User: A tryptophan stands out among the helices of this site on a bacterial carboxymuconolactone decarboxylase family protein. How does this 92-residue minibinder meet it?

Target: MAELTDDVLYGDVWERPELSKRDRSLVTVAALIALNRPDQLRSHLIRALENGVTQEELIETITHLAFYAGWPNAVNAINVAREVFEKK

Starting binder: SFEDFLDSGSDAVMEMFMRSAAKTLARRLLAKVNASGDESKKAKKAKAMYEEIINSDMSAKELFKLLRKAAKNMDPEDRKEAEETLDFMLNN

The predicted pose of the binder on its target:
């Protein structure tokens, strides 16, 4: 399953022009925050930075979602972001 | 806790998040006061304090301090809700 996911997701879906990689990263990060998946969020914050989303934009995304997805989800997300941004 | 962060003030990522969260809460509380139709001296003071929070360059620590002061100028029911929200945000 992981091998098929990598080939389809990253080899096809992420390369499609209908959404930029930057926009796909914001959508993915937002979904993982709302679903409370900090285990997957870390790698997608890194990917978002690689795709041109700034640290400031990611912090604002988390703030925005505190009021839609809830404060506990936002707390989990900002703590992951701190770890990621420290290495950068 | 976020209250511990506010006392230390050393984490730029957390500072940006908490500043943005404080201003977001201020906008919501300002909207609540505006919707109430209350034009008393206390309501006008609360509005002015929330507007200062929204438009300022203050640190996160100063913004949350001012949020608590501003909440004291709201109706008792709204004050209780605002103070509970602030306590929840700062203790988590």
């Amino acid at each position: 399953m992981a091998e098929l996911t990598d080939d389809v997701l990253y080899g096809d879906v992420w390369e499609r022009p209908e959404l930029s990689k930057r926009d796909r990263s914001l959508v993915t990060v937002a979904a993982l925050i709302a679903l409370n998946r900090p285990d997957q969020l870390r790698s997608h914050l890194i990917r978002a930075l690689e795709n041109g989303v700034t640290q400031e934009e990611l912090i604002e995304t988390i703030t925005h979602l505190a009021f839609y997805a809830g404060w506990p989800n936002a707390v989990n997300a900002i703590n992951v972001a701190r770890e990621v941004f420290e290495k950068k | 806790s976020f209250e511990d962060f506010l006392d230390s003030g050393s984490d730029a990522v957390m500072e940006m998040f908490m500043r943005s969260a404080a201003k977001t809460l201020a906008r919501r509380l300002l909207a609540k006061v505006n919707a109430s139709g209350d034009e008393s001296k206390k309501a006008k003071k609360a509005k002015a304090m929330y507007e200062e929070i929204i438009n300022s360059d203050m640190s996160a620590k100063e913004l949350f301090k001012l949020l608590r002061k501003a909440a004291k100028n709201m109706d008792p029911e709204d004050r209780k809700e605002a103070e509970e929200t602030l306590d929840f945000m700062l203790n988590n």

Advisor: That is the target's W71, part of a hydrophobic surface with I59, I62, F67, V75 and I78, bordered by the charged E56, E60 and R82. The binder lays its second helix across this surface, with contacts from its first and fifth helices too. All structures and binding effects here come from prediction, not experiment. Substitutions are always in the binder, and the residues they touch are the target's.

User: What about S to R at position 20 with F to M at 88?

Advisor: S20 hydrogen-bonds to E60 and rests on T63, while F88 lies against W71 and P72. Predicted binding is improved, making this the working design. R20 keeps T63, forms salt bridges with E56 and E60, and hydrogen-bonds to the E56 backbone; M88 touches only W71. A long cation plausibly suits this acidic edge, though either substitution could contribute.

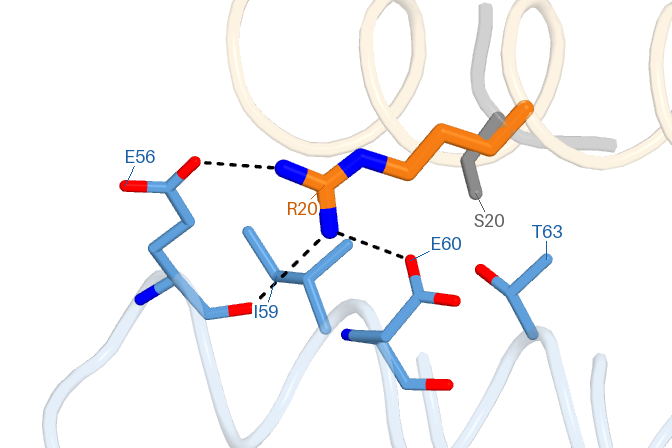
S to R at 20, with the old side chain gray, the new one orange, and target E56, I59, E60 and T63 blue. The close-ups each come from a single predicted structure, whose polar contacts are dashed; the discussion ignores those that don't recur across predictions.

User: And F to V at position 17?

Advisor: F17, on the second helix, nestles among I62, T63, W71, A74 and I78. The variant scores far below the working design and has no reliable pose. Valine is probably too short to fill the ring's space.

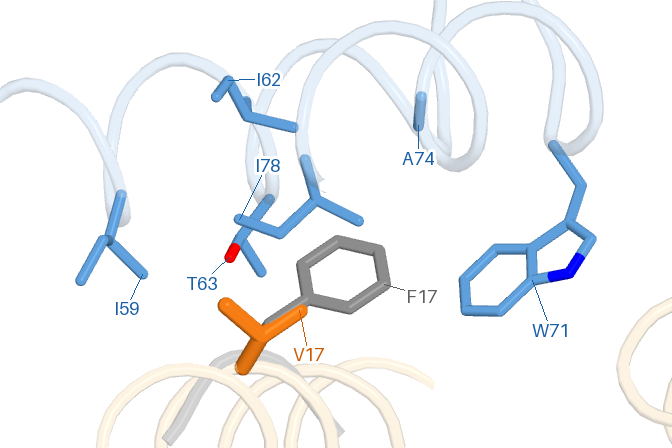
F to V at 17, overlaid on the earlier pose, near target I62, W71 and I78.

User: F to L at 17, with R to F at 28?

Advisor: F17 occupies that pocket, and R28 leans on F67. This is a far poorer predicted binder, with no dependable placement. Leucine is hydrophobic but lacks a flat ring, which may matter, although position 28 could share the blame.

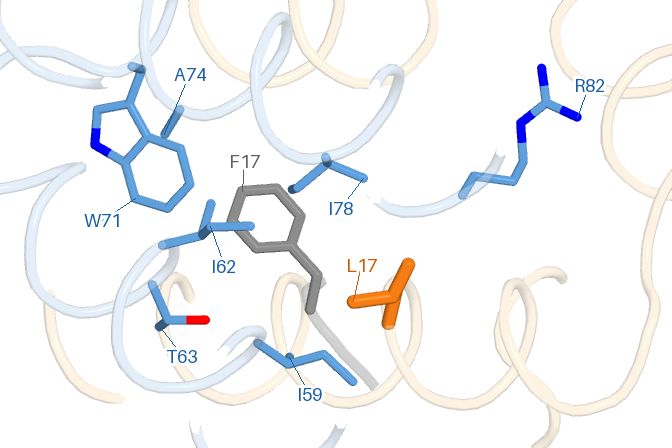
F to L at 17, beside target I62, W71 and I78.

User: Histidine has a ring. What does F to H at 17 do?

Advisor: It replaces the phenyl group between I62, W71 and I78. Predicted binding is greatly reduced, and the pose is uncertain. A smaller, polar ring likely fits these greasy surroundings badly.

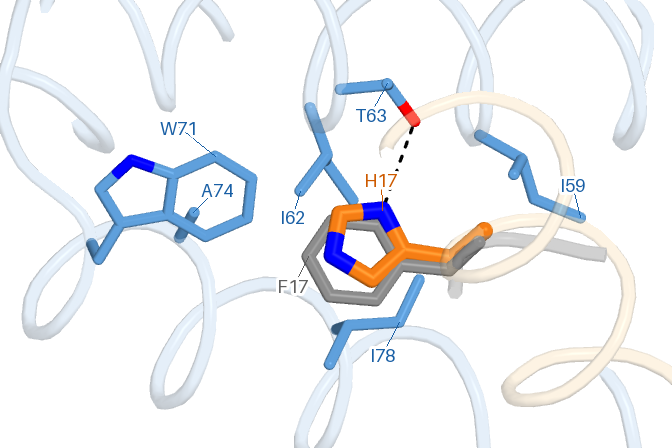
F to H at 17, among target I62, W71, A74 and I78.

User: F to M at 17 plus R to Y at 20?

Advisor: F17 fills the pocket and R20 pairs with E56 and E60. The variant is far inferior by the score, with no trustworthy pose. Losing the phenyl ring, the positive charge or both could explain it.

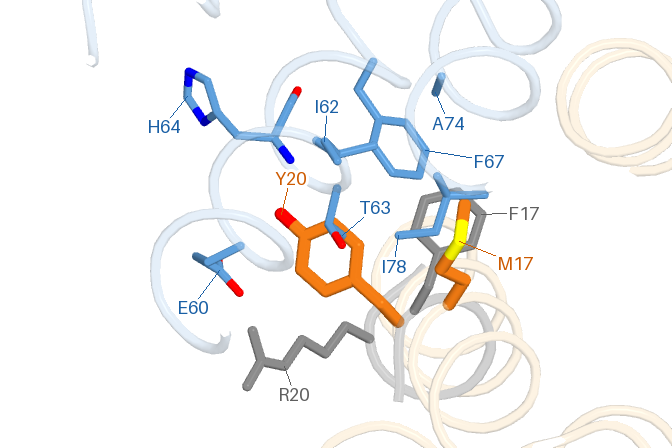
F to M at 17 and R to Y at 20, overlaid on the earlier pose, near target E60, I62 and T63.

User: R to E at 20, with N to H at 92?

Advisor: R20 bridges the two glutamates, and the terminal N92 touches V75. The pair is predicted to weaken binding greatly, leaving the placement unresolved. Repulsion from E56 and E60 is a likely cause, though it is not isolated.

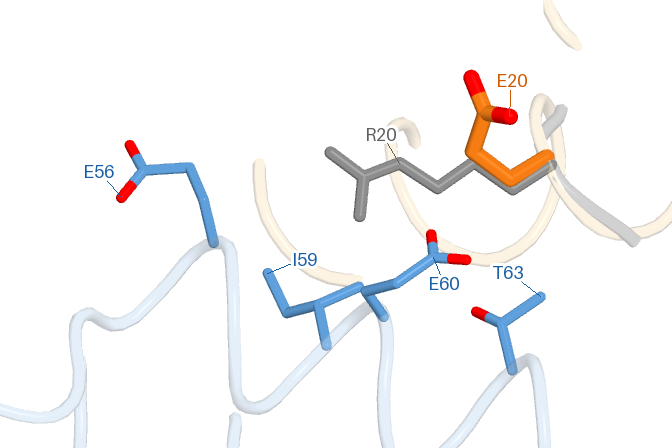
R to E at 20, beside target E56 and E60.

User: What of F to W at 17, R to K at 20, L to A at 25 and M to K at 89?

Advisor: Besides the pocket and salt-bridge residues, these replace L25, which grazes F67, and M89, which lies on W71. The variant scores far below the working design and finds no convincing pose. Tryptophan may crowd the pocket, but the effects cannot be separated.

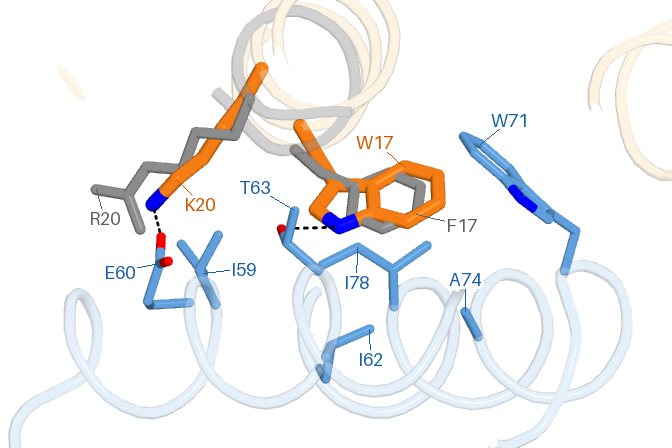
F to W at 17 and R to K at 20, near target E60, I62 and W71.

User: F to M at position 2?

Advisor: F2, on the first helix, touches W71 and V75 at the start but has no stable contact in the working design. Methionine gives a better predicted binder and is carried forward. M2 reaches V75, and the binder's M89 gains a backbone hydrogen bond to W71. A flexible side chain may settle more easily here.

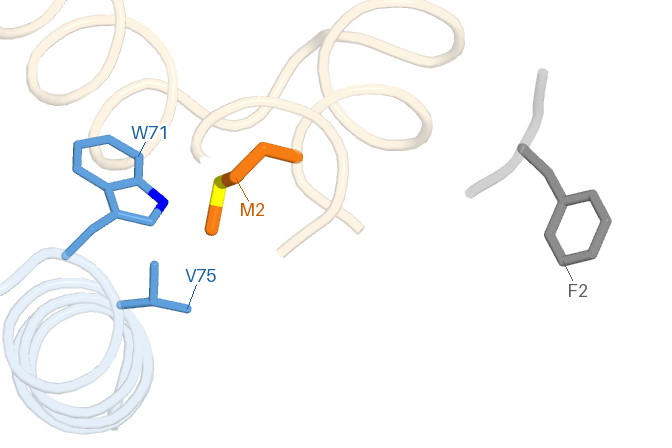
F to M at 2, with the old binder overlaid on the new pose, near target W71 and V75.

User: M to R at position 16?

Advisor: M16 lies against E56 and I59. Predicted binding is reduced. R16 forms a salt bridge with E56 but leaves I59, which the binder's R20 now touches. This partly hydrophobic spot may suit an uncharged chain better.

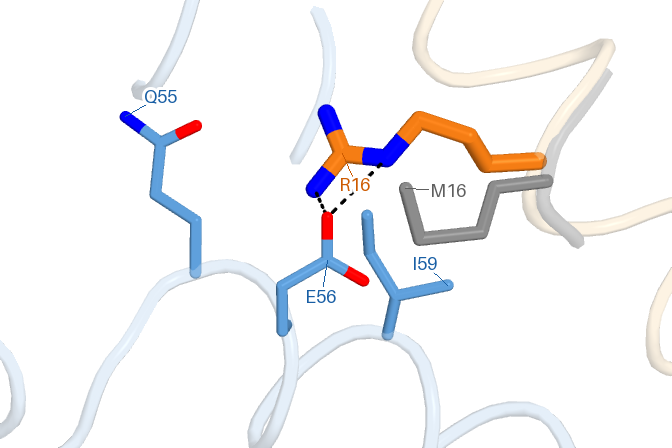
M to R at 16, beside target E56 and I59.

User: T to S at position 24?

Advisor: T24 rests on F67. The variant is inferior by the score. S24 still touches F67, so perhaps threonine's methyl group gives a snugger fit against the ring.

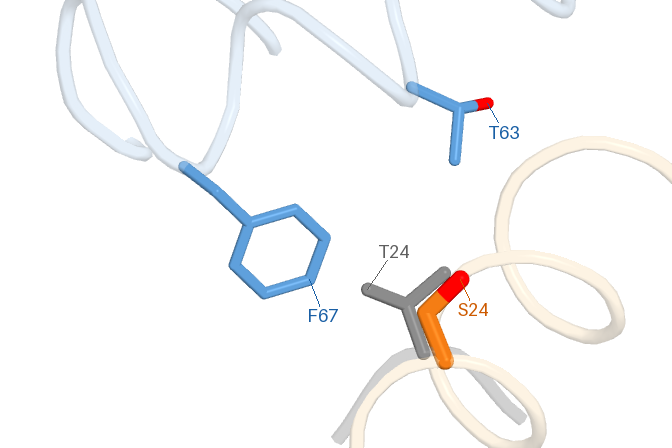
T to S at 24, beside target T63 and F67.

User: L to A at position 67?

Advisor: The binder's L67, on its fourth helix, has no lasting target contact. Predicted binding is essentially unchanged, and leucine stays. Alanine makes no steady contact either, which probably explains the indifference.

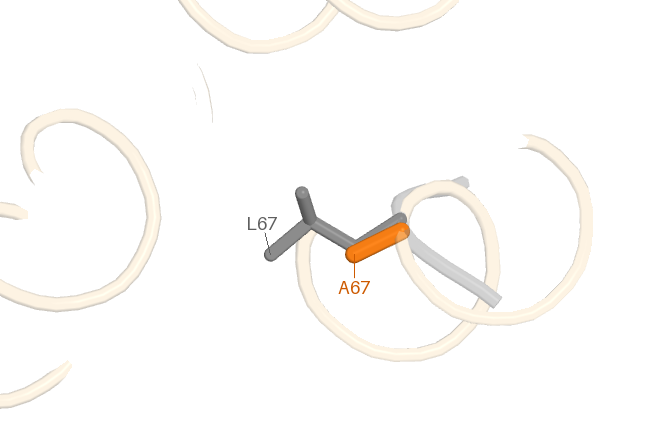
L to A at 67, with no target residue close enough to draw.

User: V to F at 13, with R to S at 20?

Advisor: V13 sits among I59, I78, R82 and F85, while R20 holds E60 and the E56 backbone. This is a far poorer predicted binder, without a credible pose. Phenylalanine may overfill valine's niche, and serine gives up the charge pairing.

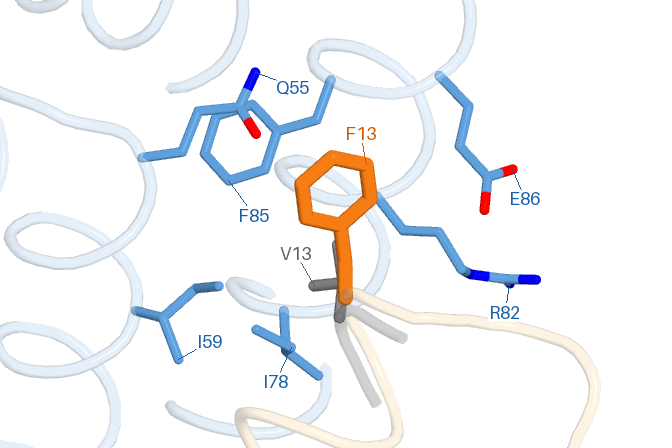
V to F at 13, among target I59, I78, R82 and F85.

User: F to T at position 17?

Advisor: Again the ring against W71 and I78 is replaced. The substitution is predicted to weaken binding greatly, and no pose is secure. Being small and polar, threonine presumably leaves the pocket underfilled.

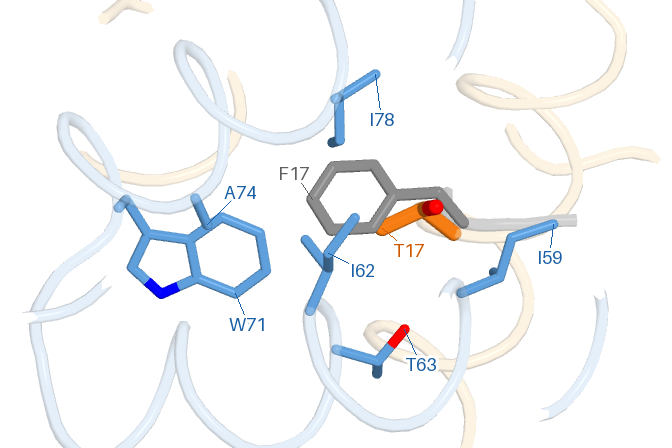
F to T at 17, near target I62, W71 and I78.

User: M to F at 16 and M to L at 89?

Advisor: M16 covers E56 and I59; M89 contacts W71 through packing and its backbone hydrogen bond. The variant scores far below the working design, with its placement in doubt. Either site may need methionine's slim, flexible shape.

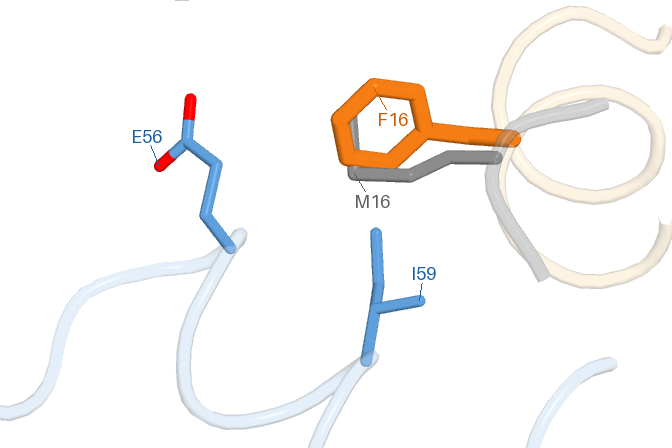
M to F at 16, beside target E56 and I59.

User: M to L at 14, F to W at 64, D to A at 75 and E to D at 84?

Advisor: Only M14 consistently touches the target, at I78 and R82. Predicted binding is greatly improved, and all four enter the working design. L14 keeps the same partners, the other three stay off the interface, and the binder's M89 now also reaches F67. Closer packing or a steadier fold might be responsible, but no single substitution can take the credit.

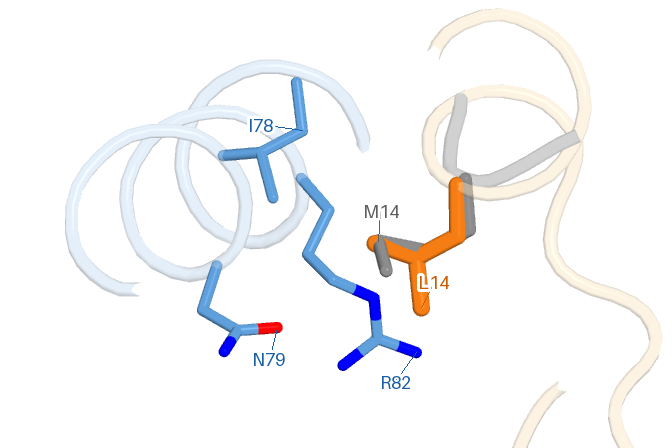
M to L at 14, beside target I78, N79 and R82.

User: M to K at 16, with R to F at 28?

Advisor: M16 touches E56 and I59, and R28 touches F67. The result is a poorer predicted binder. Those contacts persist, K16 adds a salt bridge to E56, and the binder's N92 meets P72. However, R20 loses its hydrogen bond to the E56 backbone and its packing on E60, so the neighbouring cations may compete.

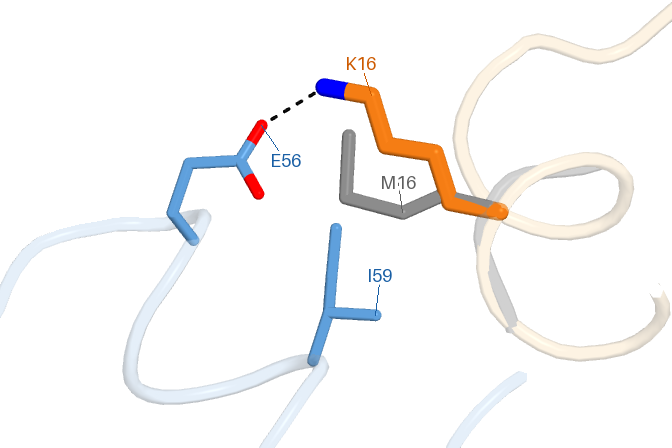
M to K at 16, beside target E56 and I59.

User: A to P at 12, M to R at 16, R to S at 20 and A to G at 70?

Advisor: Neither alanine holds the target, whereas M16 and R20 cover the patch from E56 to T63. Predicted binding is reduced. R16 lies on E56 and I59, S20 only hydrogen-bonds to E60, and P12 and G70 make no stable contact. The lost salt bridges may contribute, and proline and glycine can unsettle helices.

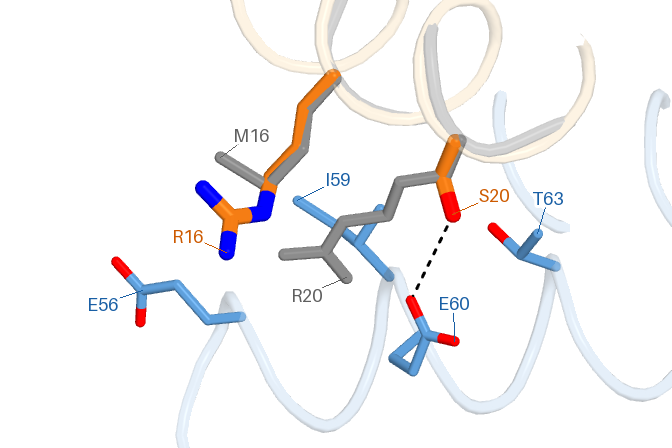
R to S at 20 and M to R at 16, near target E56, I59, E60 and T63.

User: R to A at 27 and E to K at 77?

Advisor: Neither residue, on the second and fifth helices respectively, has a regular target partner. The variant is superior by the score, and both substitutions are kept. The new residues also stay clear, and the binder's R20 stops packing on E60, so the contacts do not explain the gain.

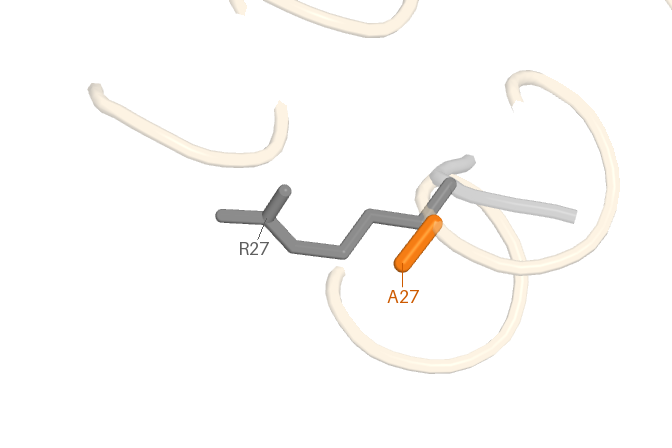
R to A at 27, with no target residue near enough to show.

User: F to M at 17 with M to F at 18?

Advisor: F17 fills the pocket, and M18 rests on W71. The swap scores far below the working design and yields no reliable pose. A ring one position along apparently cannot stand in for F17, and may itself fit poorly.

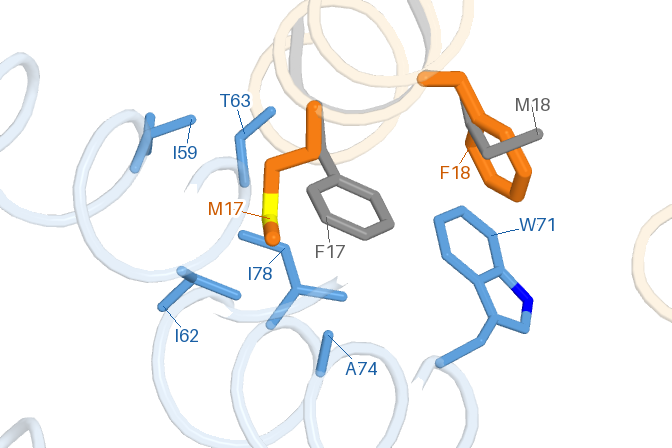
F to M at 17 and M to F at 18, overlaid on the earlier pose, near target I62, W71 and I78.

User: Which design comes out best?

Advisor: The one carrying M2, L14, R20, A27, W64, A75, K77, D84 and M88. It scores far above the start, with a confidently predicted interface.

Final binder: SMEDFLDSGSDAVLEMFMRRAAKTLAARLLAKVNASGDESKKAKKAKAMYEEIINSDMSAKELWKLLRKAAKNMAPKDRKEAEDTLDMMLNN

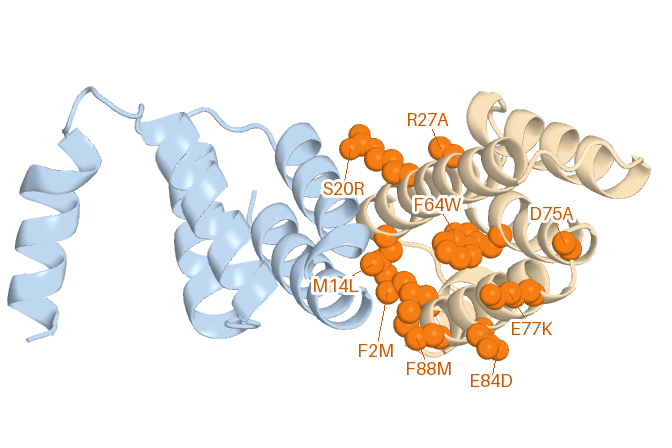
The final complex, with the target pale blue, the binder pale orange, and side chains that differ from the start as orange spheres.

User: So what does this target want from a binder?

Advisor: Above all, the predictions favor phenylalanine at binder position 17, against target I62, T63, W71, A74 and I78. Every variant replacing it scores far lower, including valine, histidine and threonine alone.

Around it, they favor hydrophobic side chains: valine at 13 and leucine at 14 near I78, methionine at 16 on I59 and at 2 on V75, and methionines at 18, 88 and 89 around W71. Threonine at 24 suits F67. At the charged borders, arginine at 20 pairs with E56 and E60, and the binder's D11, never varied, pairs with R82.

The predictions discourage a positive charge at 16 and serine at 24. Bulky rings at 13 or 16 and an acid at 20 also look unfavorable, though these appear only alongside other substitutions.